# Mutating a nanobody against a hibiscus leucine-rich repeat protein

How can one binder satisfy an acidic loop, exposed backbone and a nonpolar patch at once? Charges need partners, backbone hydrogen bonds need a close approach, and nonpolar surfaces need a matching shape. Here a nanobody meets all three on the leucine-rich repeat-containing N-terminal plant-type domain-containing protein of Hibiscus trionum.

Every structure and outcome below comes from computed predictions of the interface, not from measurement.

Target sequence: MQLSAFLFLSTMAVCMENNDDPLFQLNDDVLGLIAFKSRIKDPFSYLDSWDEDDSSSCSWRFVRCNPFNGRVLEISLNGLGLSGKIGKGLQKLKYLKVLSLVHNDFNGSIDKLGSVRTYI

Starting nanobody: QVQLQESGGGLVQPGGSLRLSCAASGDIFRWLTPGWYRQAPGHQRELVAVKFGKKSSIYTESVKGRFTISRDNARKMVYLQMNSLKPEDTAVYYCNAAWGGFGVGDEDELAYWGQGTQVTVSS

Computed backbone of the complex, before any changes:
Amino acid sequence: MQLSAFLFLSTMAVCMENNDDPLFQLNDDVLGLIAFKSRIKDPFSYLDSWDEDDSSSCSWRFVRCNPFNGRVLEISLNGLGLSGKIGKGLQKLKYLKVLSLVHNDFNGSIDKLGSVRTYI
Amino acid sequence: QVQLQESGGGLVQPGGSLRLSCAASGDIFRWLTPGWYRQAPGHQRELVAVKFGKKSSIYTESVKGRFTISRDNARKMVYLQMNSLKPEDTAVYYCNAAWGGFGVGDEDELAYWGQGTQVTVSS
Repeated sequence: MQLSAFLFLSTMAVCMENNDDPLFQLNDDVLGLIAFKSRIKDPFSYLDSWDEDDSSSCSWRFVRCNPFNGRVLEISLNGLGLSGKIGKGLQKLKYLKVLSLVHNDFNGSIDKLGSVRTYI
Repeated sequence: QVQLQESGGGLVQPGGSLRLSCAASGDIFRWLTPGWYRQAPGHQRELVAVKFGKKSSIYTESVKGRFTISRDNARKMVYLQMNSLKPEDTAVYYCNAAWGGFGVGDEDELAYWGQGTQVTVSS
């Protein structure tokens, strides 16, 4: 357990002020996408740019963010040879508007994502 | 708005090195996907490199192993380290910052562009 690393991150968060810090909110999007990635198989390594050590997913391949708040707006994973299960990680993406997963081999049903426009 | 300004171009001998810098302005730069493109006279602009996230990068085949893209979000900088330069690397190099990572080199993708910096590799 790395207590010193945890304390350093907490101190940096305090120095960056309040709960509306973009790093706190972007961490939720990063965590959501990493959880989603963990349930799928990516034999061609298209999602290698999706790294849990990143503070933002907005420059990840196949991800588009709202440029003014840095929250994930659109994910488009079309024709990438992906398979597996669409897990609950996508529910962490509070600003997601479009999810496109066409021309892959995902199985199972997708849980409700509110008003997200979804193409499978 | 994002504005991008390249620097570090110049004249260099074959086998030499240059480091291009791209200074960005605007708070939204951190949400964008940076890249480098180049255009030689009589040719279309081509992708050189794109930085996807913290650790992933894509390069055009002719520069793999010689060029390295990096970014520094705190300083709002994008870099292109160019080693082992060849005459065919002669071009105007453009810094780019795109609204997403959908299309590597896709001109339909919304993006901000710099004005370019000339790199000339000649013996």

Numbering is sequential along each chain, with no antibody scheme. Residues belong to the binder unless marked as the target's. Each trial modifies the current lead and is compared with it.

## Trial 1: G101R

Q: What happens when a CDR3 glycine becomes arginine?

A: Predicted affinity decreases sharply. G101 only grazes target W60 through V63, and the mutant cannot be placed reliably. A long, positive side chain may be unwelcome near target R61.

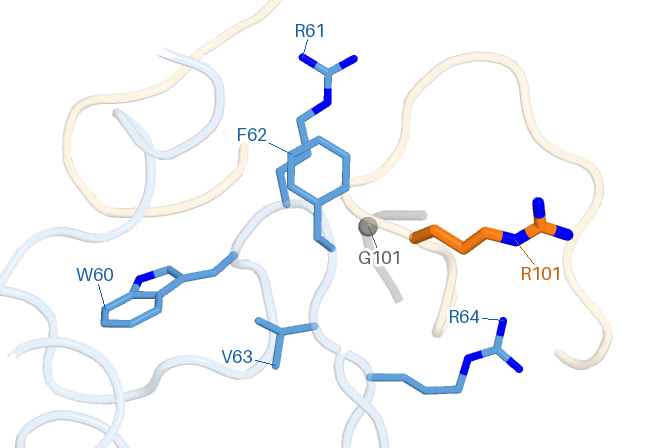
G101R overlaid on the earlier pose near target W60 through R64, with the old residue gray, the new orange and the target's blue. Throughout, dashed lines are the polar contacts of just the one model drawn; some don't hold up in repeat predictions, and the text doesn't count them.

## Trial 2: W31F/K54R

Q: How does a smaller CDR1 aromatic fare alongside arginine in CDR2?

A: The pair is predicted to be beneficial and becomes the current lead. Like tryptophan, F31 rests against target C58, P67 and G70, but it exchanges target S56 for the nonpolar L26. R54 keeps the backbone hydrogen bond to target D54 and adds packing and a salt bridge there, while K55 loses its bridge to target D53. Either mutation could explain the gain.

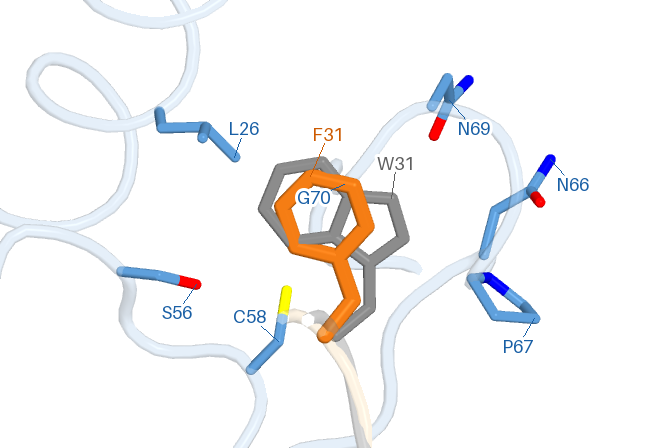
W31F among target L26, C58, P67 and G70.

## Trial 3: F31S/G53S/G101W

Q: What about serines in CDR1 and CDR2, with tryptophan in CDR3?

A: Together they are predicted to weaken binding. S31 touches and hydrogen-bonds to target P67 but gives up the ring's other contacts. S53 bonds to target S49 instead of S59, although T33 and F52 gain bonds to that residue. W101 retains a backbone bond with target F62, loses one with target V63 and leans on target R61. The new contacts apparently cannot repay the losses.

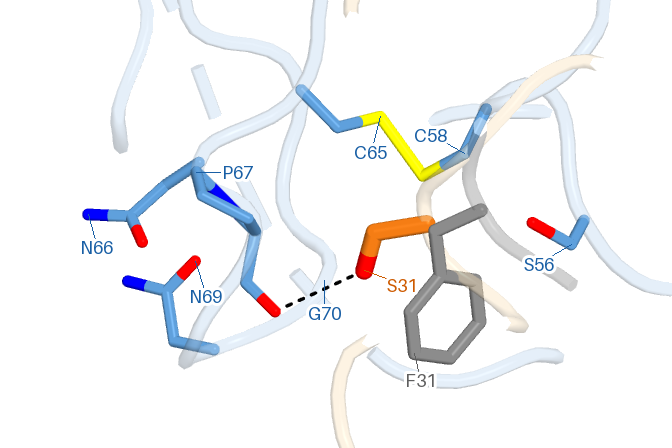
F31S near target C58, P67 and G70.

## Trial 4: F102I

Q: What follows from replacing a CDR3 phenylalanine with isoleucine?

A: The mutation is predicted to be deleterious. Both side chains cover target F62, V63, R64 and E74, but only the ring reaches target I75 and S76. A broad, flat group probably suits these strands better.

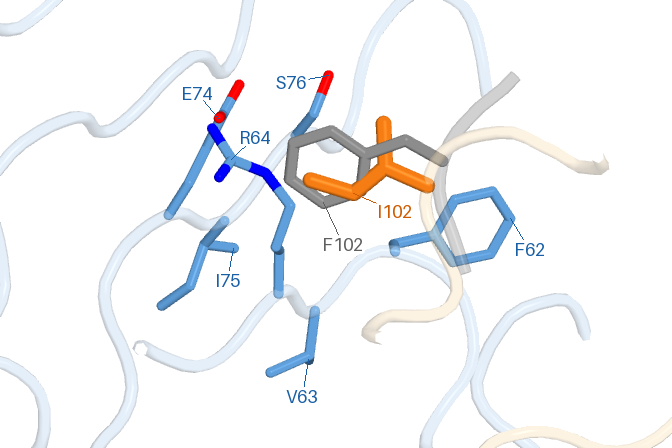
F102I against target F62 through R64 and E74 through S76.

## Trial 5: G53D/R54T

Q: How does CDR2 respond to aspartate and threonine?

A: Predicted affinity falls steeply, and no dependable pose emerges. G53 bonds through its backbone to target S59, and R54 pairs with target D54. Adding negative charge while removing positive charge plausibly repels this acidic loop, though crowding at 53 could also contribute.

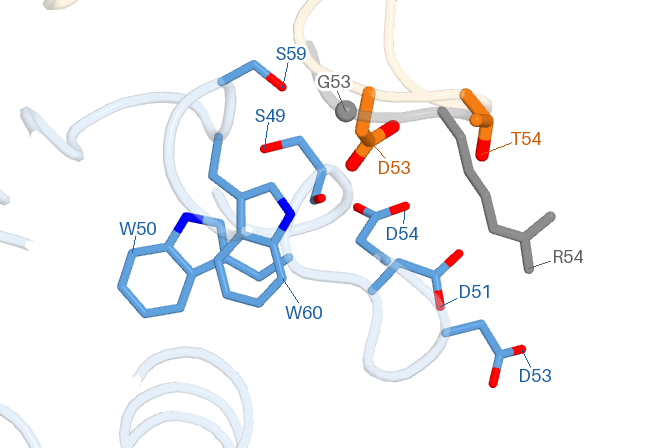
G53D/R54T overlaid on the earlier pose near target D51, D53, D54 and S59.

## Trial 6: F31L

Q: What does leucine do in place of the CDR1 ring?

A: It is predicted to weaken binding. Where F31 sits against target L26, C58, P67 and G70, L31 merely brushes target S56, C58 and S59. I28 also loses target P67 and F68, suggesting that the ring helps seat the whole loop.

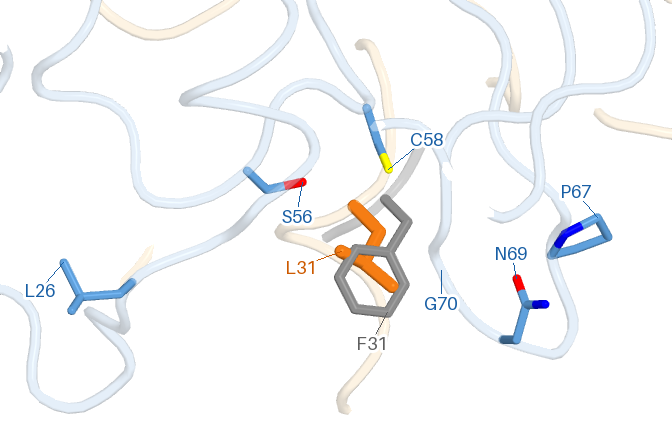
F31L beside target L26, S56, C58 and P67.

## Trial 7: S56G/D108G

Q: What if CDR2 and CDR3 each receive a glycine?

A: Predicted affinity increases, and both mutations carry forward. G56 largely releases target S49, and position 108 has no lasting contact either way. Elsewhere, F31 gains target N69, W99 gains target C65, and R54 gains target D53 while losing its salt bridge to target D54. The loops may settle differently, or less negative charge may suit an acidic site.

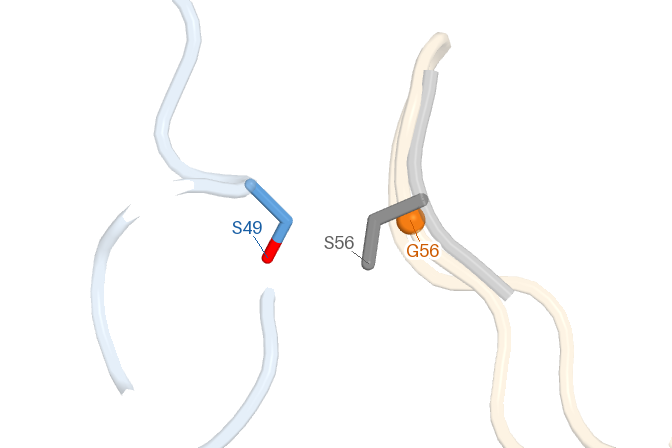
S56G beside target S49.

## Trial 8: F31G/F102L

Q: How do glycine in CDR1 and leucine in CDR3 compare with two phenylalanines?

A: They are predicted to be strongly deleterious. F31 covers the patch around target P67, and F102 lies over target R64, E74 and S76. The mutant has no convincing placement, probably because both packing surfaces shrink at once.

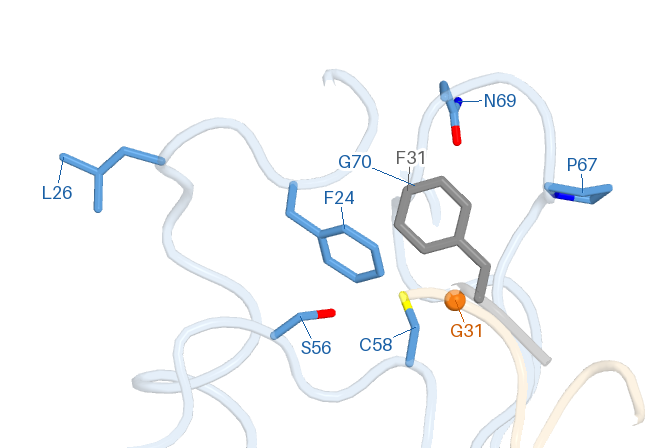
F31G near target L26, C58, P67 and N69.

## Trial 9: G53Y/R54N/G101L

Q: What comes of tyrosine and asparagine in CDR2, plus leucine in CDR3?

A: Binding is predicted to weaken greatly, leaving the pose uncertain. The glycines make backbone bonds with target S59 and F62, while R54 now bridges to target D51 and D53. Neutral asparagine cannot form salt bridges, and added bulk may obstruct the backbone's approach.

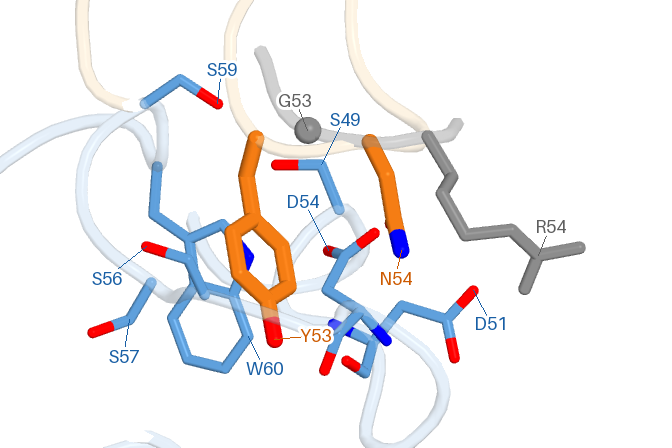
G53Y/R54N overlaid on the earlier pose near target D51, D54 and S59.

## Trial 10: G53N

Q: What does asparagine alone do at this CDR2 position?

A: Predicted affinity decreases markedly. N53 hydrogen-bonds to target S49 and D54 and touches target W60, but forfeits glycine's bonds with target S59. F31 and R54 also lose packing. Making room for the side chain seems to disturb the wider interface.

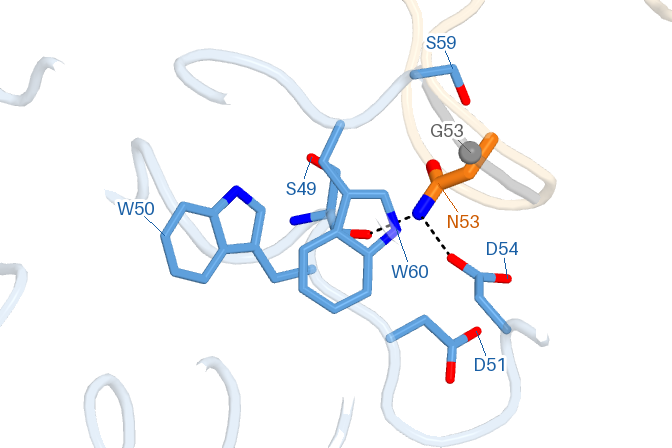
G53N among target S49, D54, S59 and W60.

## Trial 11: T33I/G101L/G103S

Q: How does isoleucine in CDR1 combine with leucine and serine in CDR3?

A: The combination is predicted to be highly deleterious and yields no trustworthy pose. In the current lead, T33 touches target S59, G101 bonds with target F62, and G103 has no stable partner. The cost cannot be assigned to one mutation.

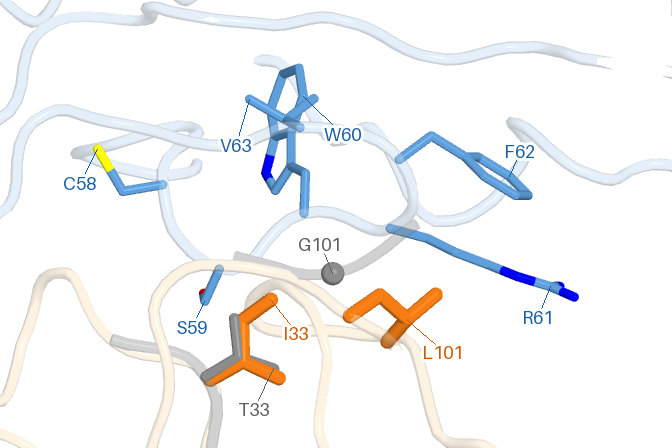
T33I/G101L overlaid on the earlier pose along target C58 through V63.

## Trial 12: K55H/V104L

Q: What results from histidine in CDR2 and leucine in CDR3?

A: Predicted affinity drops substantially. H55 keeps lysine's contact with target D51 and adds a hydrogen bond, while position 104 stays unengaged. However, R54 loses its salt bridge to target D51, and W99 its packing against target C65. Histidine is mostly neutral, so lost charge may matter, but the contacts hardly explain so large a drop.

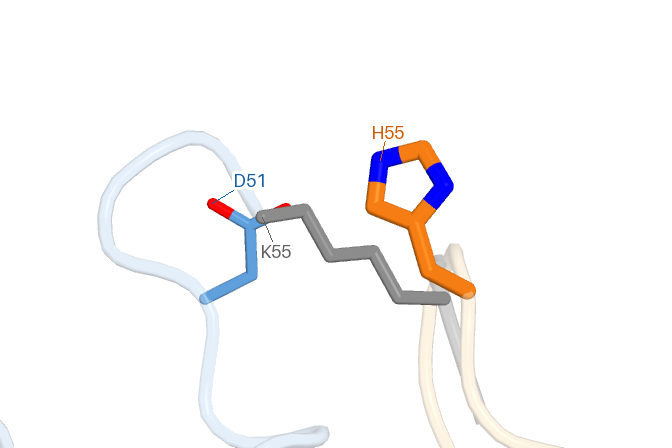
K55H beside target D51, with the old binder overlaid on the new pose.

## Trial 13: G53A

Q: What difference does one added methyl group make in CDR2?

A: It is predicted to weaken binding severely, with no reliable pose. As with asparagine, the likely explanation is that bonding to target S59 requires either a very close approach or a backbone shape that favors glycine.

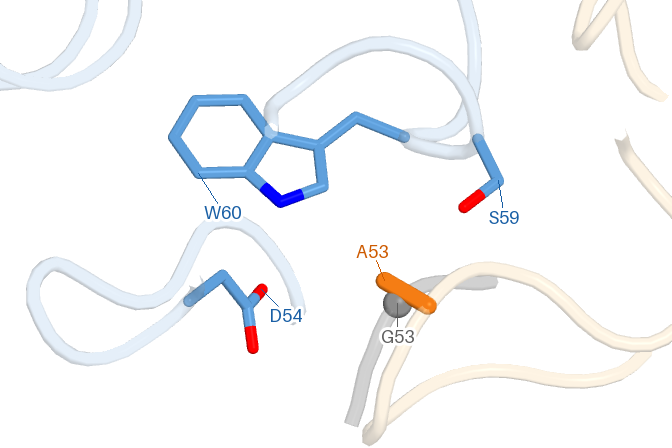
G53A near target D54, S59 and W60.

## Trial 14: F31V/I58A

Q: What if nonpolar side chains in CDR1 and CDR2 both shrink?

A: Predicted affinity decreases greatly. V31 leaves the patch around target P67 for target F24, and I28 shifts to target L23. A58 loses isoleucine's contact with target R61. CDR1 appears to slip, though either mutation could contribute.

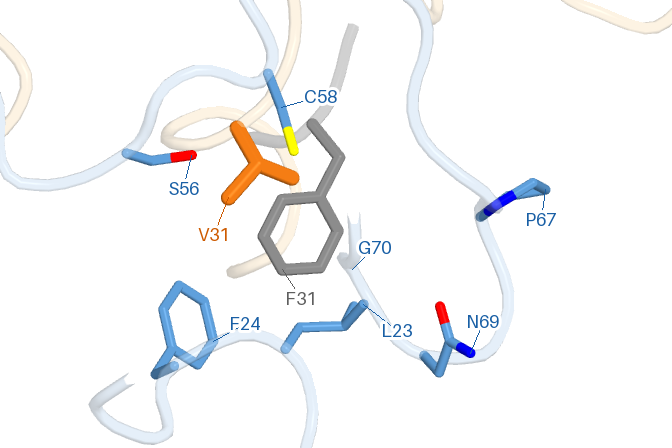
F31V with target L23, F24, C58 and P67.

## Trial 15: W99I

Q: How does isoleucine compare with the CDR3 tryptophan?

A: It is predicted to strengthen binding and joins the current lead. I99 keeps target R64 and P67 but loses tryptophan's packing and hydrogen bond with target C65. These contacts do not explain the gain; perhaps the smaller residue fits with less strain.

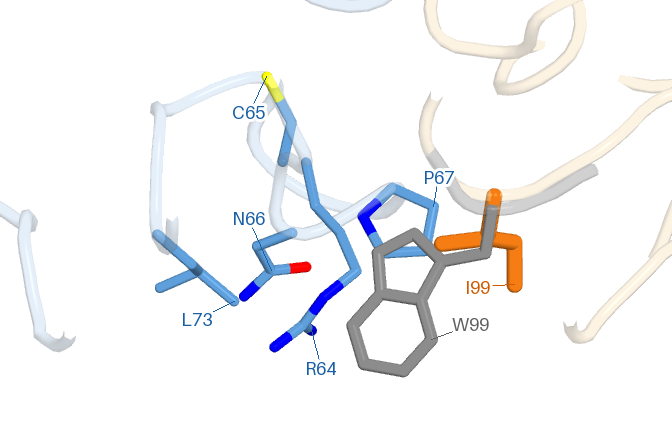
W99I beside target R64, C65 and P67.

## Trial 16: G101M/G103D/E107P

Q: What happens when CDR3 takes methionine, aspartate and proline together?

A: The set is predicted to be beneficial and is retained. M101 preserves the backbone bond with target F62, though not with target V63, so glycine is not essential here. Positions 103 and 107 make no lasting contact before or after. I99 gains a backbone bond to target R64 and V104 reaches target R61, suggesting a reshaped loop.

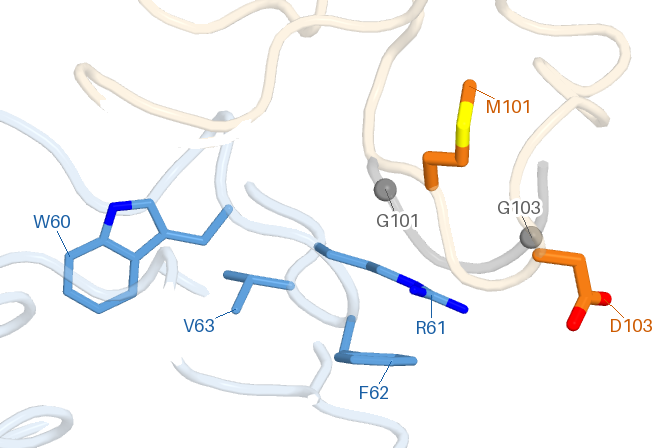
G101M/G103D near target W60 through V63.

## Trial 17: F52M/G56A

Q: How do methionine and alanine fare in CDR2?

A: Predicted affinity decreases. M52 retains the ring's contact with target R61, both new residues touch target S49, and R54 trades packing for a salt bridge at target D54. Yet G53 loses its backbone-to-backbone bond with target S59, and I58 loses target R61, which probably outweighs the additions.

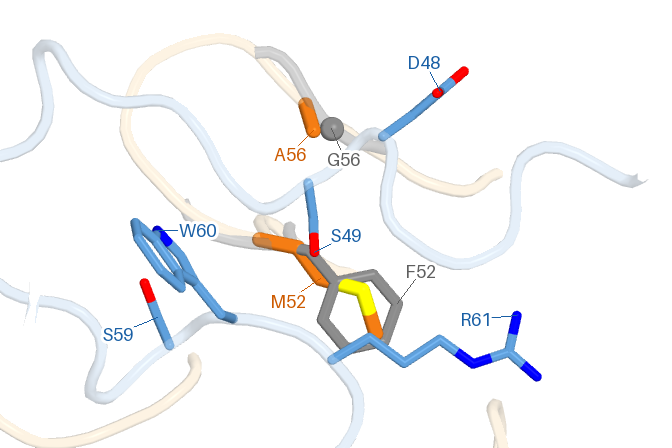
F52M/G56A near target S49, S59 and R61.

## The resulting design

The best design comes from trial 16 and carries W31F/K54R/S56G/W99I/G101M/G103D/E107P/D108G. Its predicted binding is far stronger than the start's, and its interface is modelled with confidence.

Final nanobody: QVQLQESGGGLVQPGGSLRLSCAASGDIFRFLTPGWYRQAPGHQRELVAVKFGRKGSIYTESVKGRFTISRDNARKMVYLQMNSLKPEDTAVYYCNAAIGMFDVGDPGELAYWGQGTQVTVSS

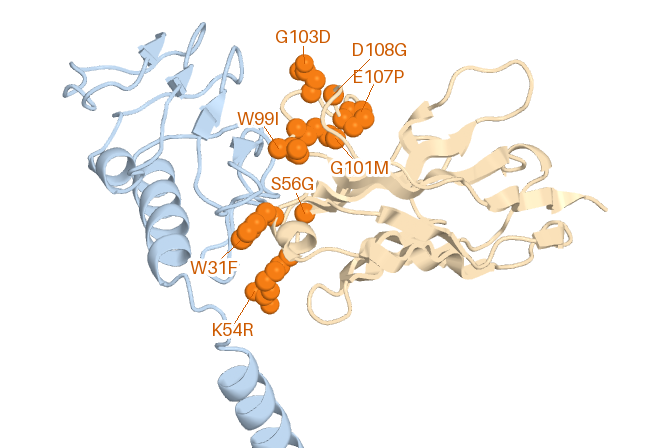
The final complex, with the target pale blue, the binder pale orange and mutated side chains as orange spheres.

## What this target wants

The predictions favor two phenylalanines: F31, supported by I28, on the patch around target P67, and F102 across the strands bearing target R64 and E74. In CDR2 they favor glycine at 53 for backbone bonding to target S59, positive R54 and K55 by the acidic loop, and nonpolar F52 and I58 against target R61, although only 53 was tested alone. In CDR3, isoleucine is preferred to tryptophan at 99, and position 101 can carry methionine, at least with its accompanying mutations, while bonding to the backbone of target F62.

The predictions disfavor side chains at 53, nonaromatic replacements at 31 or 102, arginine at 101, and combinations that strip positive charge from CDR2.